User: Which surface does this minibinder cover on its target, a ubiquitin-like domain-containing protein from Aphis gossypii?

Target: MAESKGDAPENRITIKVESSIVGHYDTVFYSMKKTSKIQILMNAYCERTGFDIRSIRFVFNNRVISERVTPSFLEMEDGSEIYVHRAQGGPDDYNNLYLL

Starting binder: PPKRPVKVPMILDYEGNRYIVLLYEDENGEERALWFNLKTGELTVTKDVDGALAILEKNKKKRRWITRAEFEKHKDEIRRKLAQ

The predicted pose of the binder on its target:
């Protein structure tokens, strides 16, 4: 049985990235493989926007996500939303995040 | 001490124990994996973040996102043990 397949539609999703940053509200869509690390999306977003990756956080389901995970790991589906926040917070960032 | 966001906070049933497993960035910006054993109270921190994520990936049916209530219940003990 052949194990190699091309980019099948179920292996790719479109992820909506929405900025919640005051003065920088924007929406960008990224298509990526569910098995690729989120780092690809994060780097592309920072390159597009000029933000330093350490100055912002990417949030899915109210949890900060690591660049090392994949959409598959996070159980994302086509149309899943990532929200972008400033890393140094307004109150809403701290109220919604898990902090140690 | 500055608070730091928790990444990927999950409950995992693994090898007869239940853990809080999460990532965070240390004071140098380096990711660490934290394991808190809910049965024993033992806390372990490792640099092997990829290993922790691989275990979570291999055990999807035994893991779930932690709830806010669960995290709040244990966060002070975790903070205290990290400071040791």
């Amino acid at each position: 049985m052949a194990e190699s397949k091309g980019d099948a539609p179920e292996n790719r999703i479109t992820i909506k990235v929405e900025s919640s940053i005051v003065g920088h509200y924007d929406t960008v869509f990224y298509s990526m493989k569910k098995t690729s690390k989120i780092q690809i999306l994060m780097n592309a977003y920072c390159e597009r926007t000029g933000f330093d990756i350490r100055s912002i956080r990417f949030v899915f389901n109210n949890r900060v996500i690591s660049e090392r995970v994949t959409p598959s790991f996070l159980e994302m589906e086509d149309g899943s939303e990532i929200y972008v926040h400033r890393a140094q917070g307004g109150p809403d960032d701290y109220n919604n995040l898990y902090l140690l | 001490p500055p608070k730091r966001p928790v990444k990927v906070p999950m409950i995992l049933d693994y090898e007869g124990n239940r853990y809080i497993v999460l990532l965070y960035e240390d004071e140098n910006g380096e990711e660490r994996a934290l394991w808190f054993n809910l049965k024993t109270g033992e806390l372990t921190v490792t640099k092997d973040v990829d290993g922790a994520l691989a275990i979570l990936e291999k055990n999807k049916k035994k893991r779930r996102w932690i709830t806010r209530a669960e995290f709040e219940k244990h966060k002070d003990e975790i903070r205290r043990k990290l400071a040791q």

Model: It covers the target's R63 to R68 loop, the neighbouring V69, F73 and L74, and the tail ending in Y98, L99 and L100. All structures and outcomes here are computed, with a prediction of the interface standing in for an assay. Each mutant is compared with the parent, the best design up to that point.

User: How does the binder replacement K75R affect recognition of the target?

Model: Predicted recognition improves. In the binder's second helix, lysine only grazes target L99 and L100, whereas arginine hydrogen-bonds to the L99 backbone. Its longer reach probably helps secure the tail. This mutant becomes the parent.

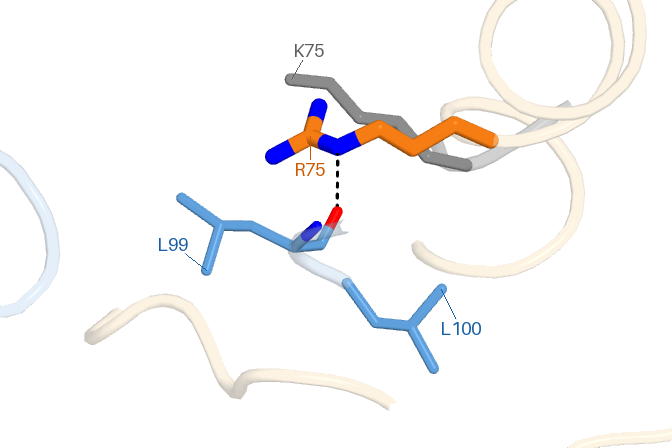
K75R beside target L99 and L100, with the old side chain gray, the new one orange and target residues blue. Only one of the repeated predictions is pictured each time, with dashes for its possible hydrogen bonds; some don't hold up in repeat predictions, and the text doesn't count them.

User: Should I prioritize K3P with P9A and L23I?

Model: Yes, predicted binding rises, and all three carry forward. In the binder's opening loop, P3 keeps lysine's contact with target L99 and adds Y94, plausibly because proline rings sit well against aromatics. The two strand replacements reduce contact: A9 gives up target Y98, and I23 loses a faint touch on target S66. Their separate contributions are unknown.

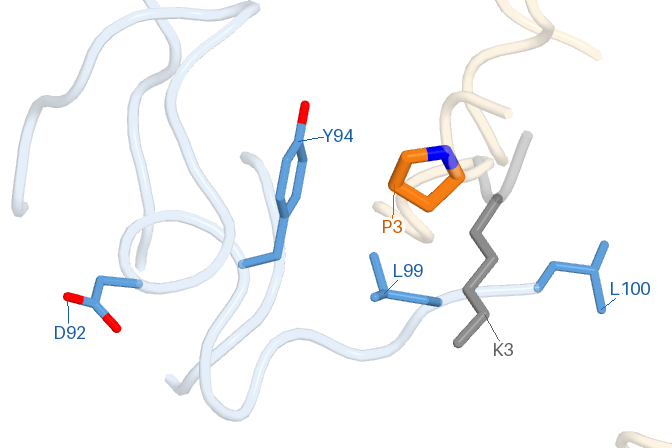
K3P with target D92, Y94, L99 and L100.

User: Does the E57N, W65N mutant bind more tightly than the parent?

Model: No, much less tightly, by prediction. Binder W65 lies on a strand against target R63, F73 and L74, a patch the small, polar asparagine hardly reaches. Position 57 brushes target F73 either way. Losing the broad ring is a plausible cause, though either replacement could contribute.

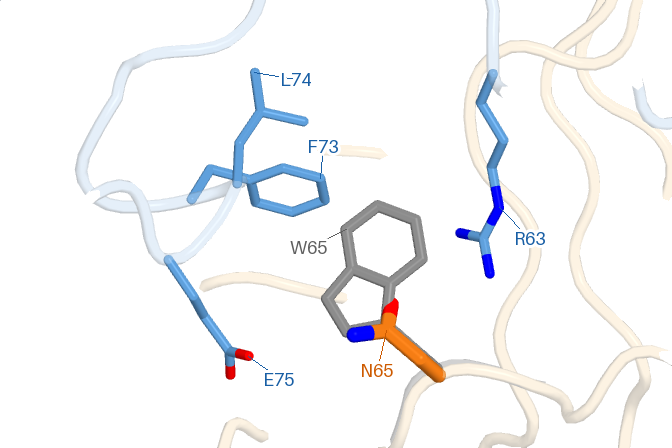
W65N with target R63, F73, L74 and E75.

User: Would K7D make a stronger or a weaker candidate?

Model: Weaker, the model suggests. This strand lysine rests against target V64 and S66. Aspartate instead forms a hydrogen bond to S66 and a salt bridge with target R68, but binder E25 loses its bridge to target R57. The new polar bonds apparently fail to repay what is lost.

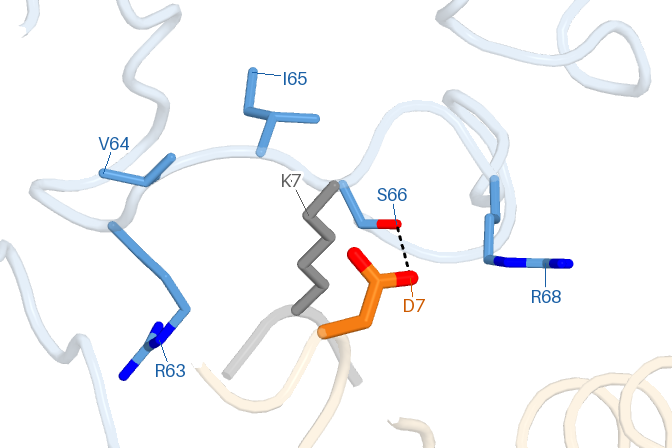
K7D with target R63, V64, I65, S66 and R68.

User: Can L53A be regarded as beneficial for engaging the target?

Model: No, it is predicted to be highly detrimental. From the binder's first helix, leucine nestles against target R68, V69 and F73. Alanine scarcely reaches the latter two, probably leaving a hydrophobic gap, and binder D50 loses its salt bridge with target R68.

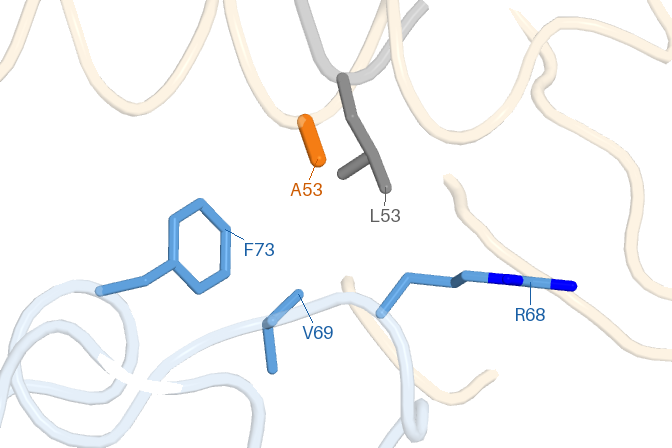
L53A with target R68, V69 and F73.

User: P3A with F71I: keep or toss?

Model: Toss, as modelled binding worsens. Binder position 3 trades target Y94 and L99 for Y98. In the second helix, F71 lies against target Y98 and L99, while isoleucine makes no lasting contact. Both replacements remove a ring from the binder's grip on the tail, so either could matter.

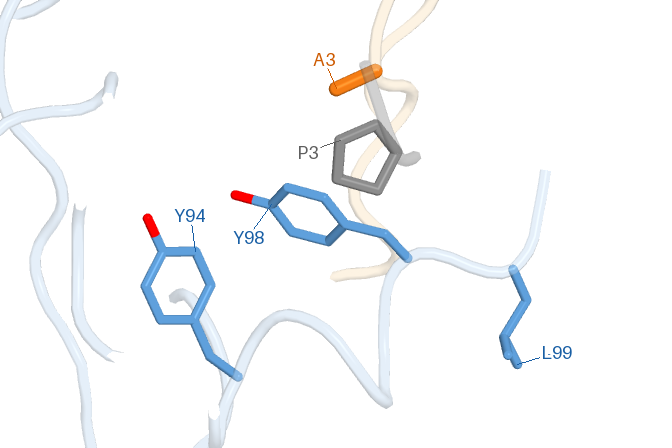
P3A with target Y94, Y98 and L99.

User: What do D13E and I66L together do to recognition?

Model: It improves in the prediction, and both enter the parent. Strand position 13 stays clear of the target. Loop position 66 loses its backbone hydrogen bond to target R63, while the backbone of binder R68 gains one to target Y98. That exchange does not clearly explain the gain.

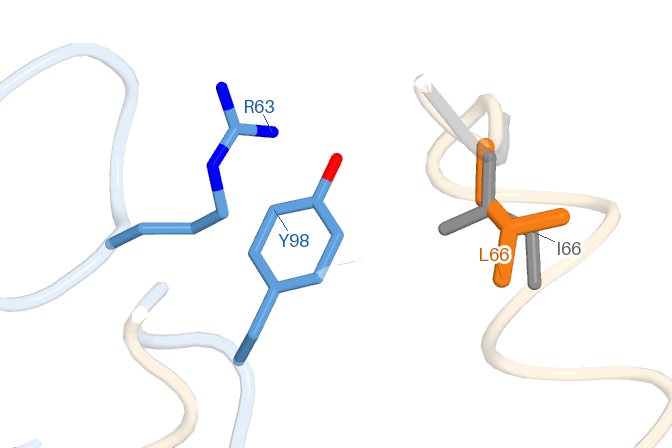
I66L with target R63 and Y98.

User: Is P3S one to prioritize?

Model: No, expected binding falls. Like alanine earlier, serine meets target Y98 in place of Y94 and L99. Because this replacement comes alone, it supports a role for proline, perhaps through both its nonpolar ring and its stiffening of the loop.

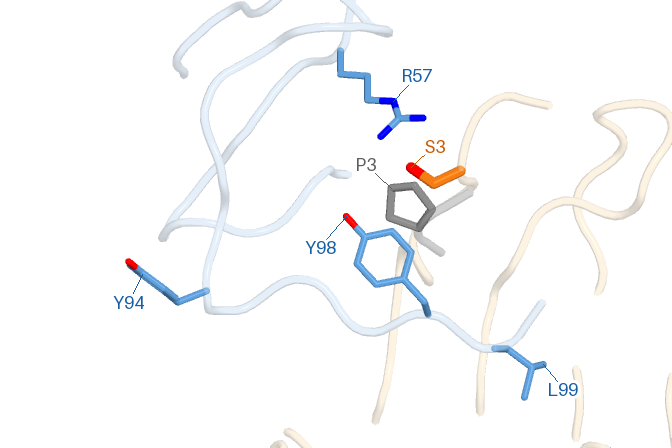
P3S with target R57, Y94, Y98 and L99.

User: Does E57D with T67M bind more tightly than the parent?

Model: No, the computed binding is far weaker. Binder D57 makes fuller contact with target F73, and loop position 67 swaps a light touch on target Y98 for one on target R63. These local changes explain little, but farther away binder R4 loses its hydrogen bonds to target L100.

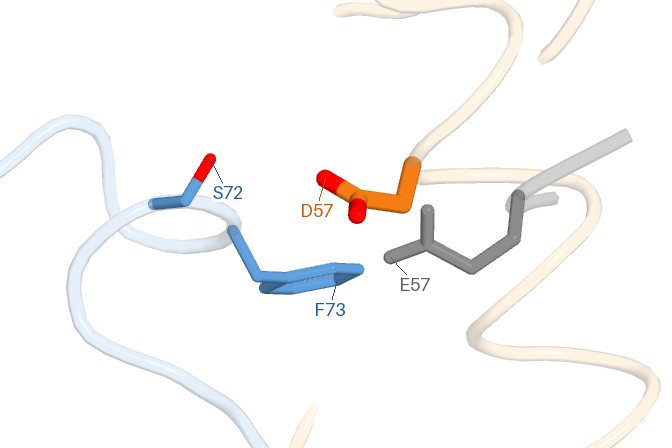
E57D with target S72 and F73.

User: Is V6K with V49W a stronger or a weaker candidate?

Model: Much weaker, it seems from the model. Binder V6 pairs its backbone with target V64 and Y98 and tucks its side chain among Y98, L99 and L100. Lysine loses nearly all of this, and the binder sits differently. W49 still meets target R68, as valine does. A charge probably suits the greasy tail poorly, though tryptophan's bulk may also interfere.

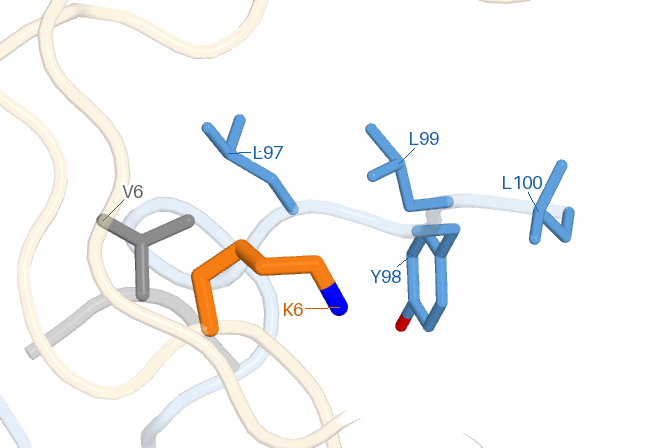
V6K with target L97, Y98, L99 and L100.

User: Is R4E with V6I beneficial for engagement?

Model: No, it is detrimental in the model. Binder R4 holds target L100 through hydrogen bonds and packing. Glutamate instead bridges to target R57, which loses binder E25. I6 pairs its backbone with target L97 rather than V64 and Y98, suggesting that the tail slips out of register.

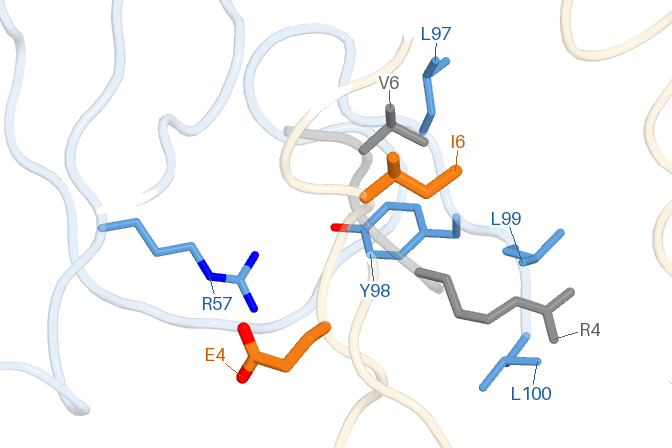
V6I and R4E with target R57, L97, Y98, L99 and L100.

User: V6Q, E25D and R68I: keep or toss?

Model: Toss, since predicted binding worsens sharply. Binder Q6 keeps its tail contacts but loses backbone pairing with target V64. The shorter D25 no longer bridges to target R57, and isoleucine cannot make binder R68's side-chain hydrogen bonds to the backbone of target N96 and L97. The blame cannot be divided among them.

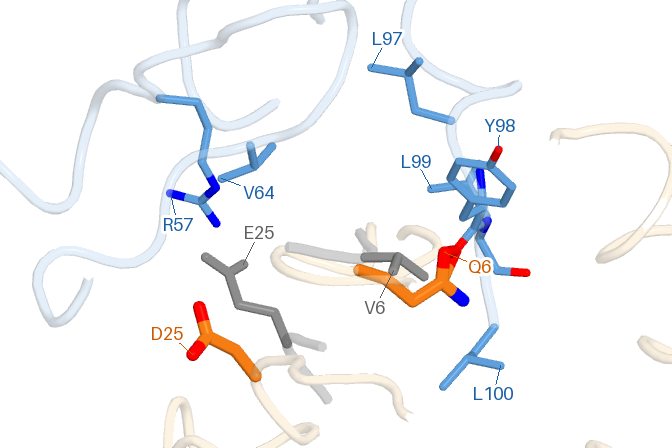
V6Q and E25D with target R57, V64, L97, Y98, L99 and L100.

User: How does E57L affect recognition?

Model: Predicted recognition suffers greatly. This first-helix glutamate only skims target F73, and leucine makes no stable contact, so local packing does not explain the drop. The binder's opening loop also rearranges along the tail. Every mutant altering position 57 so far fares much worse, though only this one isolates it.

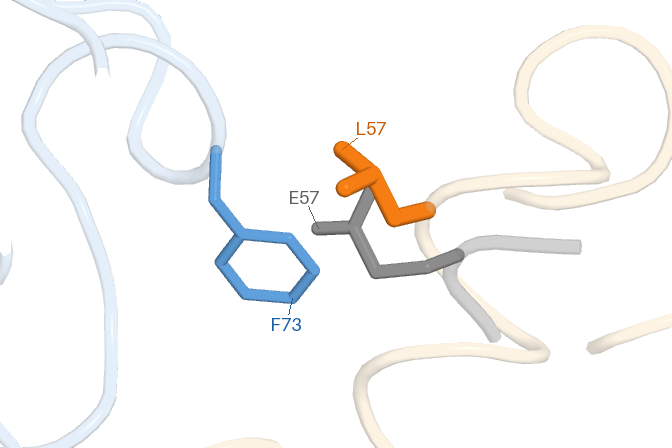
E57L with target F73.

User: Should I put E31Y high on my list?

Model: No, modelled binding falls. This strand glutamate hydrogen-bonds to target S66 and forms a salt bridge with target R68. Tyrosine lies against that arginine and bonds to target E67, but being neutral, it probably cannot make up for the charge pairing.

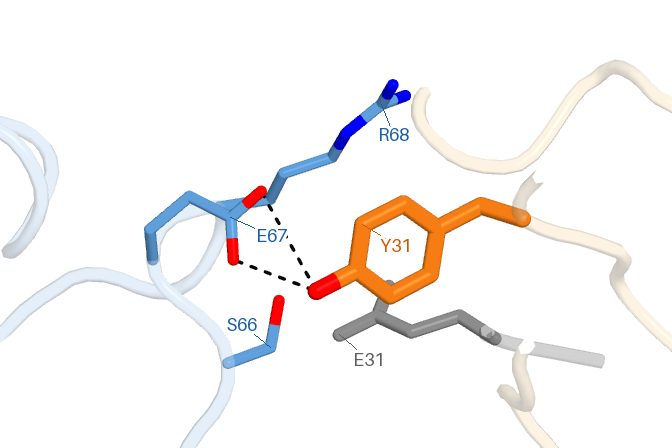
E31Y with target S66, E67 and R68.

User: Does E25Q with D50N and I78R bind more tightly than the parent?

Model: No, it is expected to bind far less tightly. The two amides remove salt bridges to target R57 and R68, although binder N50 keeps a hydrogen bond to the latter. Binder position 78 loses its hydrophobic contact with target L100, and the binder settles in a different position. Any of these losses could contribute.

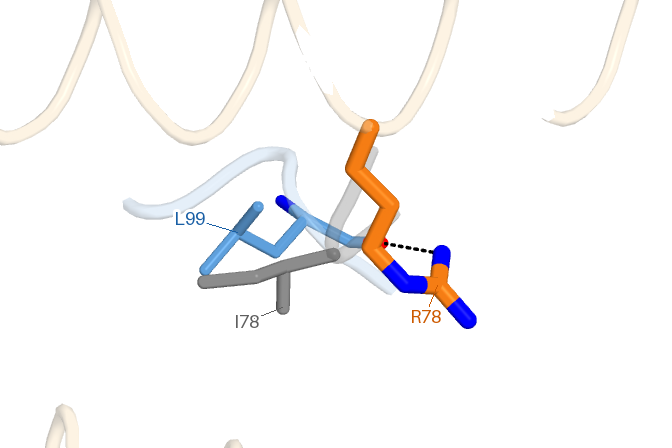
I78R near target L99, with the old binder laid onto the new pose.

User: Would R63M with F71I be stronger or weaker?

Model: Weaker, according to the prediction. Binder R63 lies against target F73, which methionine only brushes. I71 meets target L97 instead of Y98 and L99. Both mutants containing F71I do worse, which fits a preference for the aromatic ring without isolating it.

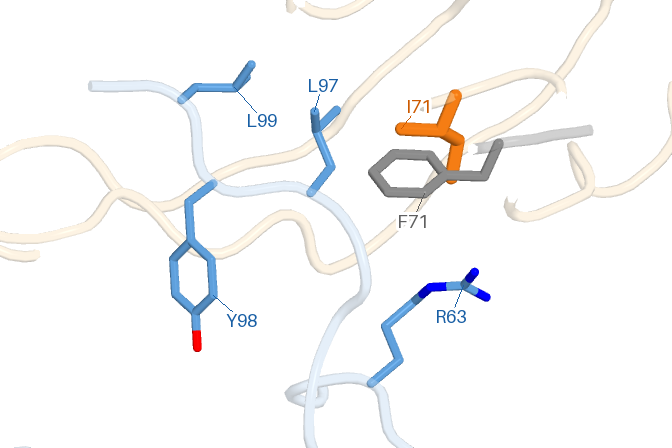
F71I with target R63, L97, Y98 and L99.

User: Does engagement benefit from P5A with R63L?

Model: No, the pair is computed to be very detrimental. Binder P5 touches both target V64 and L99, linking loop and tail, whereas alanine meets Y94. Leucine at binder position 63, like methionine, hardly reaches target F73. Arginine may suit that ring better, but the proline loss could matter as much.

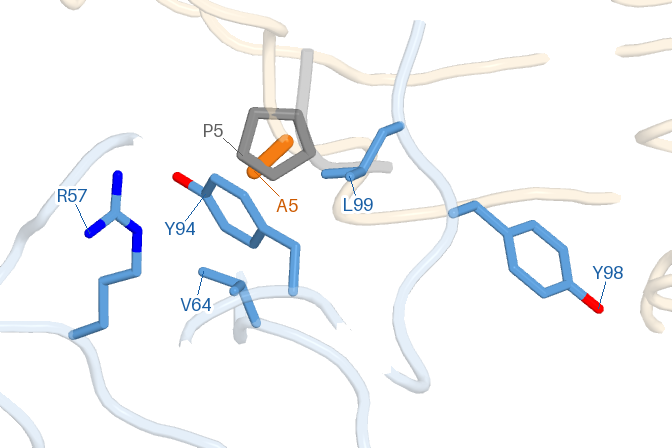
P5A with target R57, V64, Y94, Y98 and L99.

User: E31Q with I78V: keep or toss?

Model: Toss, because expected binding worsens. Binder Q31 hydrogen-bonds to target E67 and R68 but, like tyrosine, forms no salt bridge. The smaller V78 contacts target L99 instead of L100. Lost charge, a looser fit at the tail, or both may be responsible.

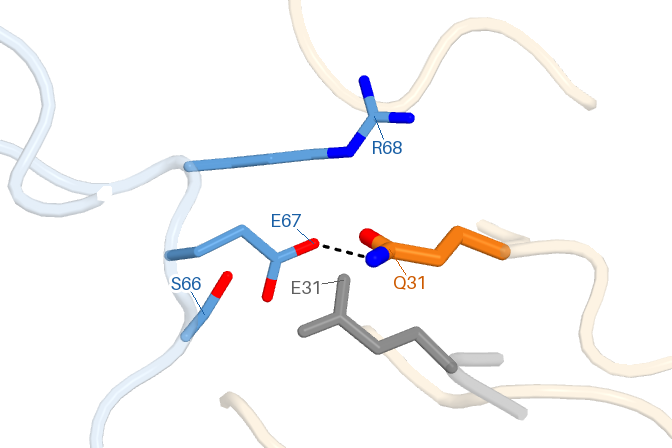
E31Q with target S66, E67 and R68.

User: And how does R75A affect recognition?

Model: It suffers in the prediction. Alanine is too short to keep binder R75's packing and hydrogen bond with target L99. Together with the gain from K75R, this suggests that arginine helps anchor the tail.

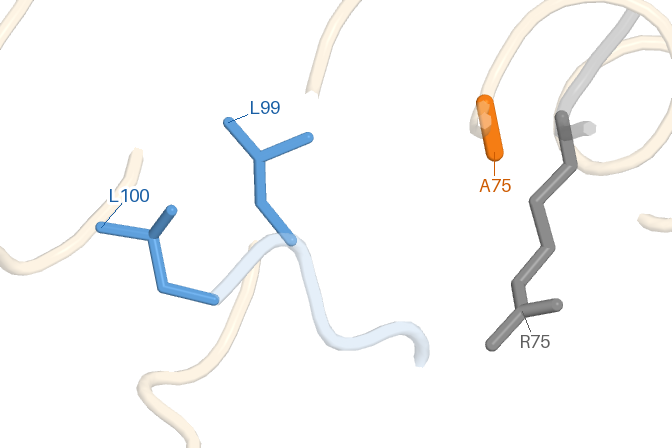
R75A with target L99 and L100.

User: Which design is best overall?

Model: The parent carrying K3P, P9A, D13E, L23I, I66L and K75R. Its interface is confidently modelled, and its predicted binding is far better than the starting binder's.

Final binder: PPPRPVKVAMILEYEGNRYIVLIYEDENGEERALWFNLKTGELTVTKDVDGALAILEKNKKKRRWLTRAEFEKHRDEIRRKLAQ

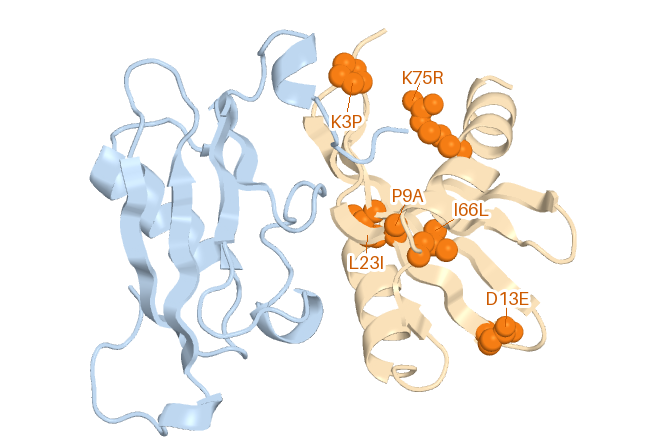
The final complex, with the target pale blue, the binder pale orange and side chains that differ from the start as orange spheres.

User: What does this target want from a binder?

Model: The predictions favor a close grip on its tail. That means prolines at binder positions 3 and 5, valine at 6 with its backbone paired to the target, and hydrophobic F71 and I78. Binder arginines at 4, 68, 75 and 79 supply hydrogen bonds to the tail's backbone.

Around target F73, they favor bulky side chains in binder L53, R63 and W65. They also favor acids facing the target's arginines: binder E25 for R57, and binder E31 and D50 for R68. Several of these preferences rest on combined replacements, and R79 is never varied.

They argue against shrinking the hydrophobic anchors, neutralizing those acids, putting a charge at binder position 6 or 78, or replacing binder K7 with an acid. Binder E57 also appears best left alone, despite its slight contact with the target.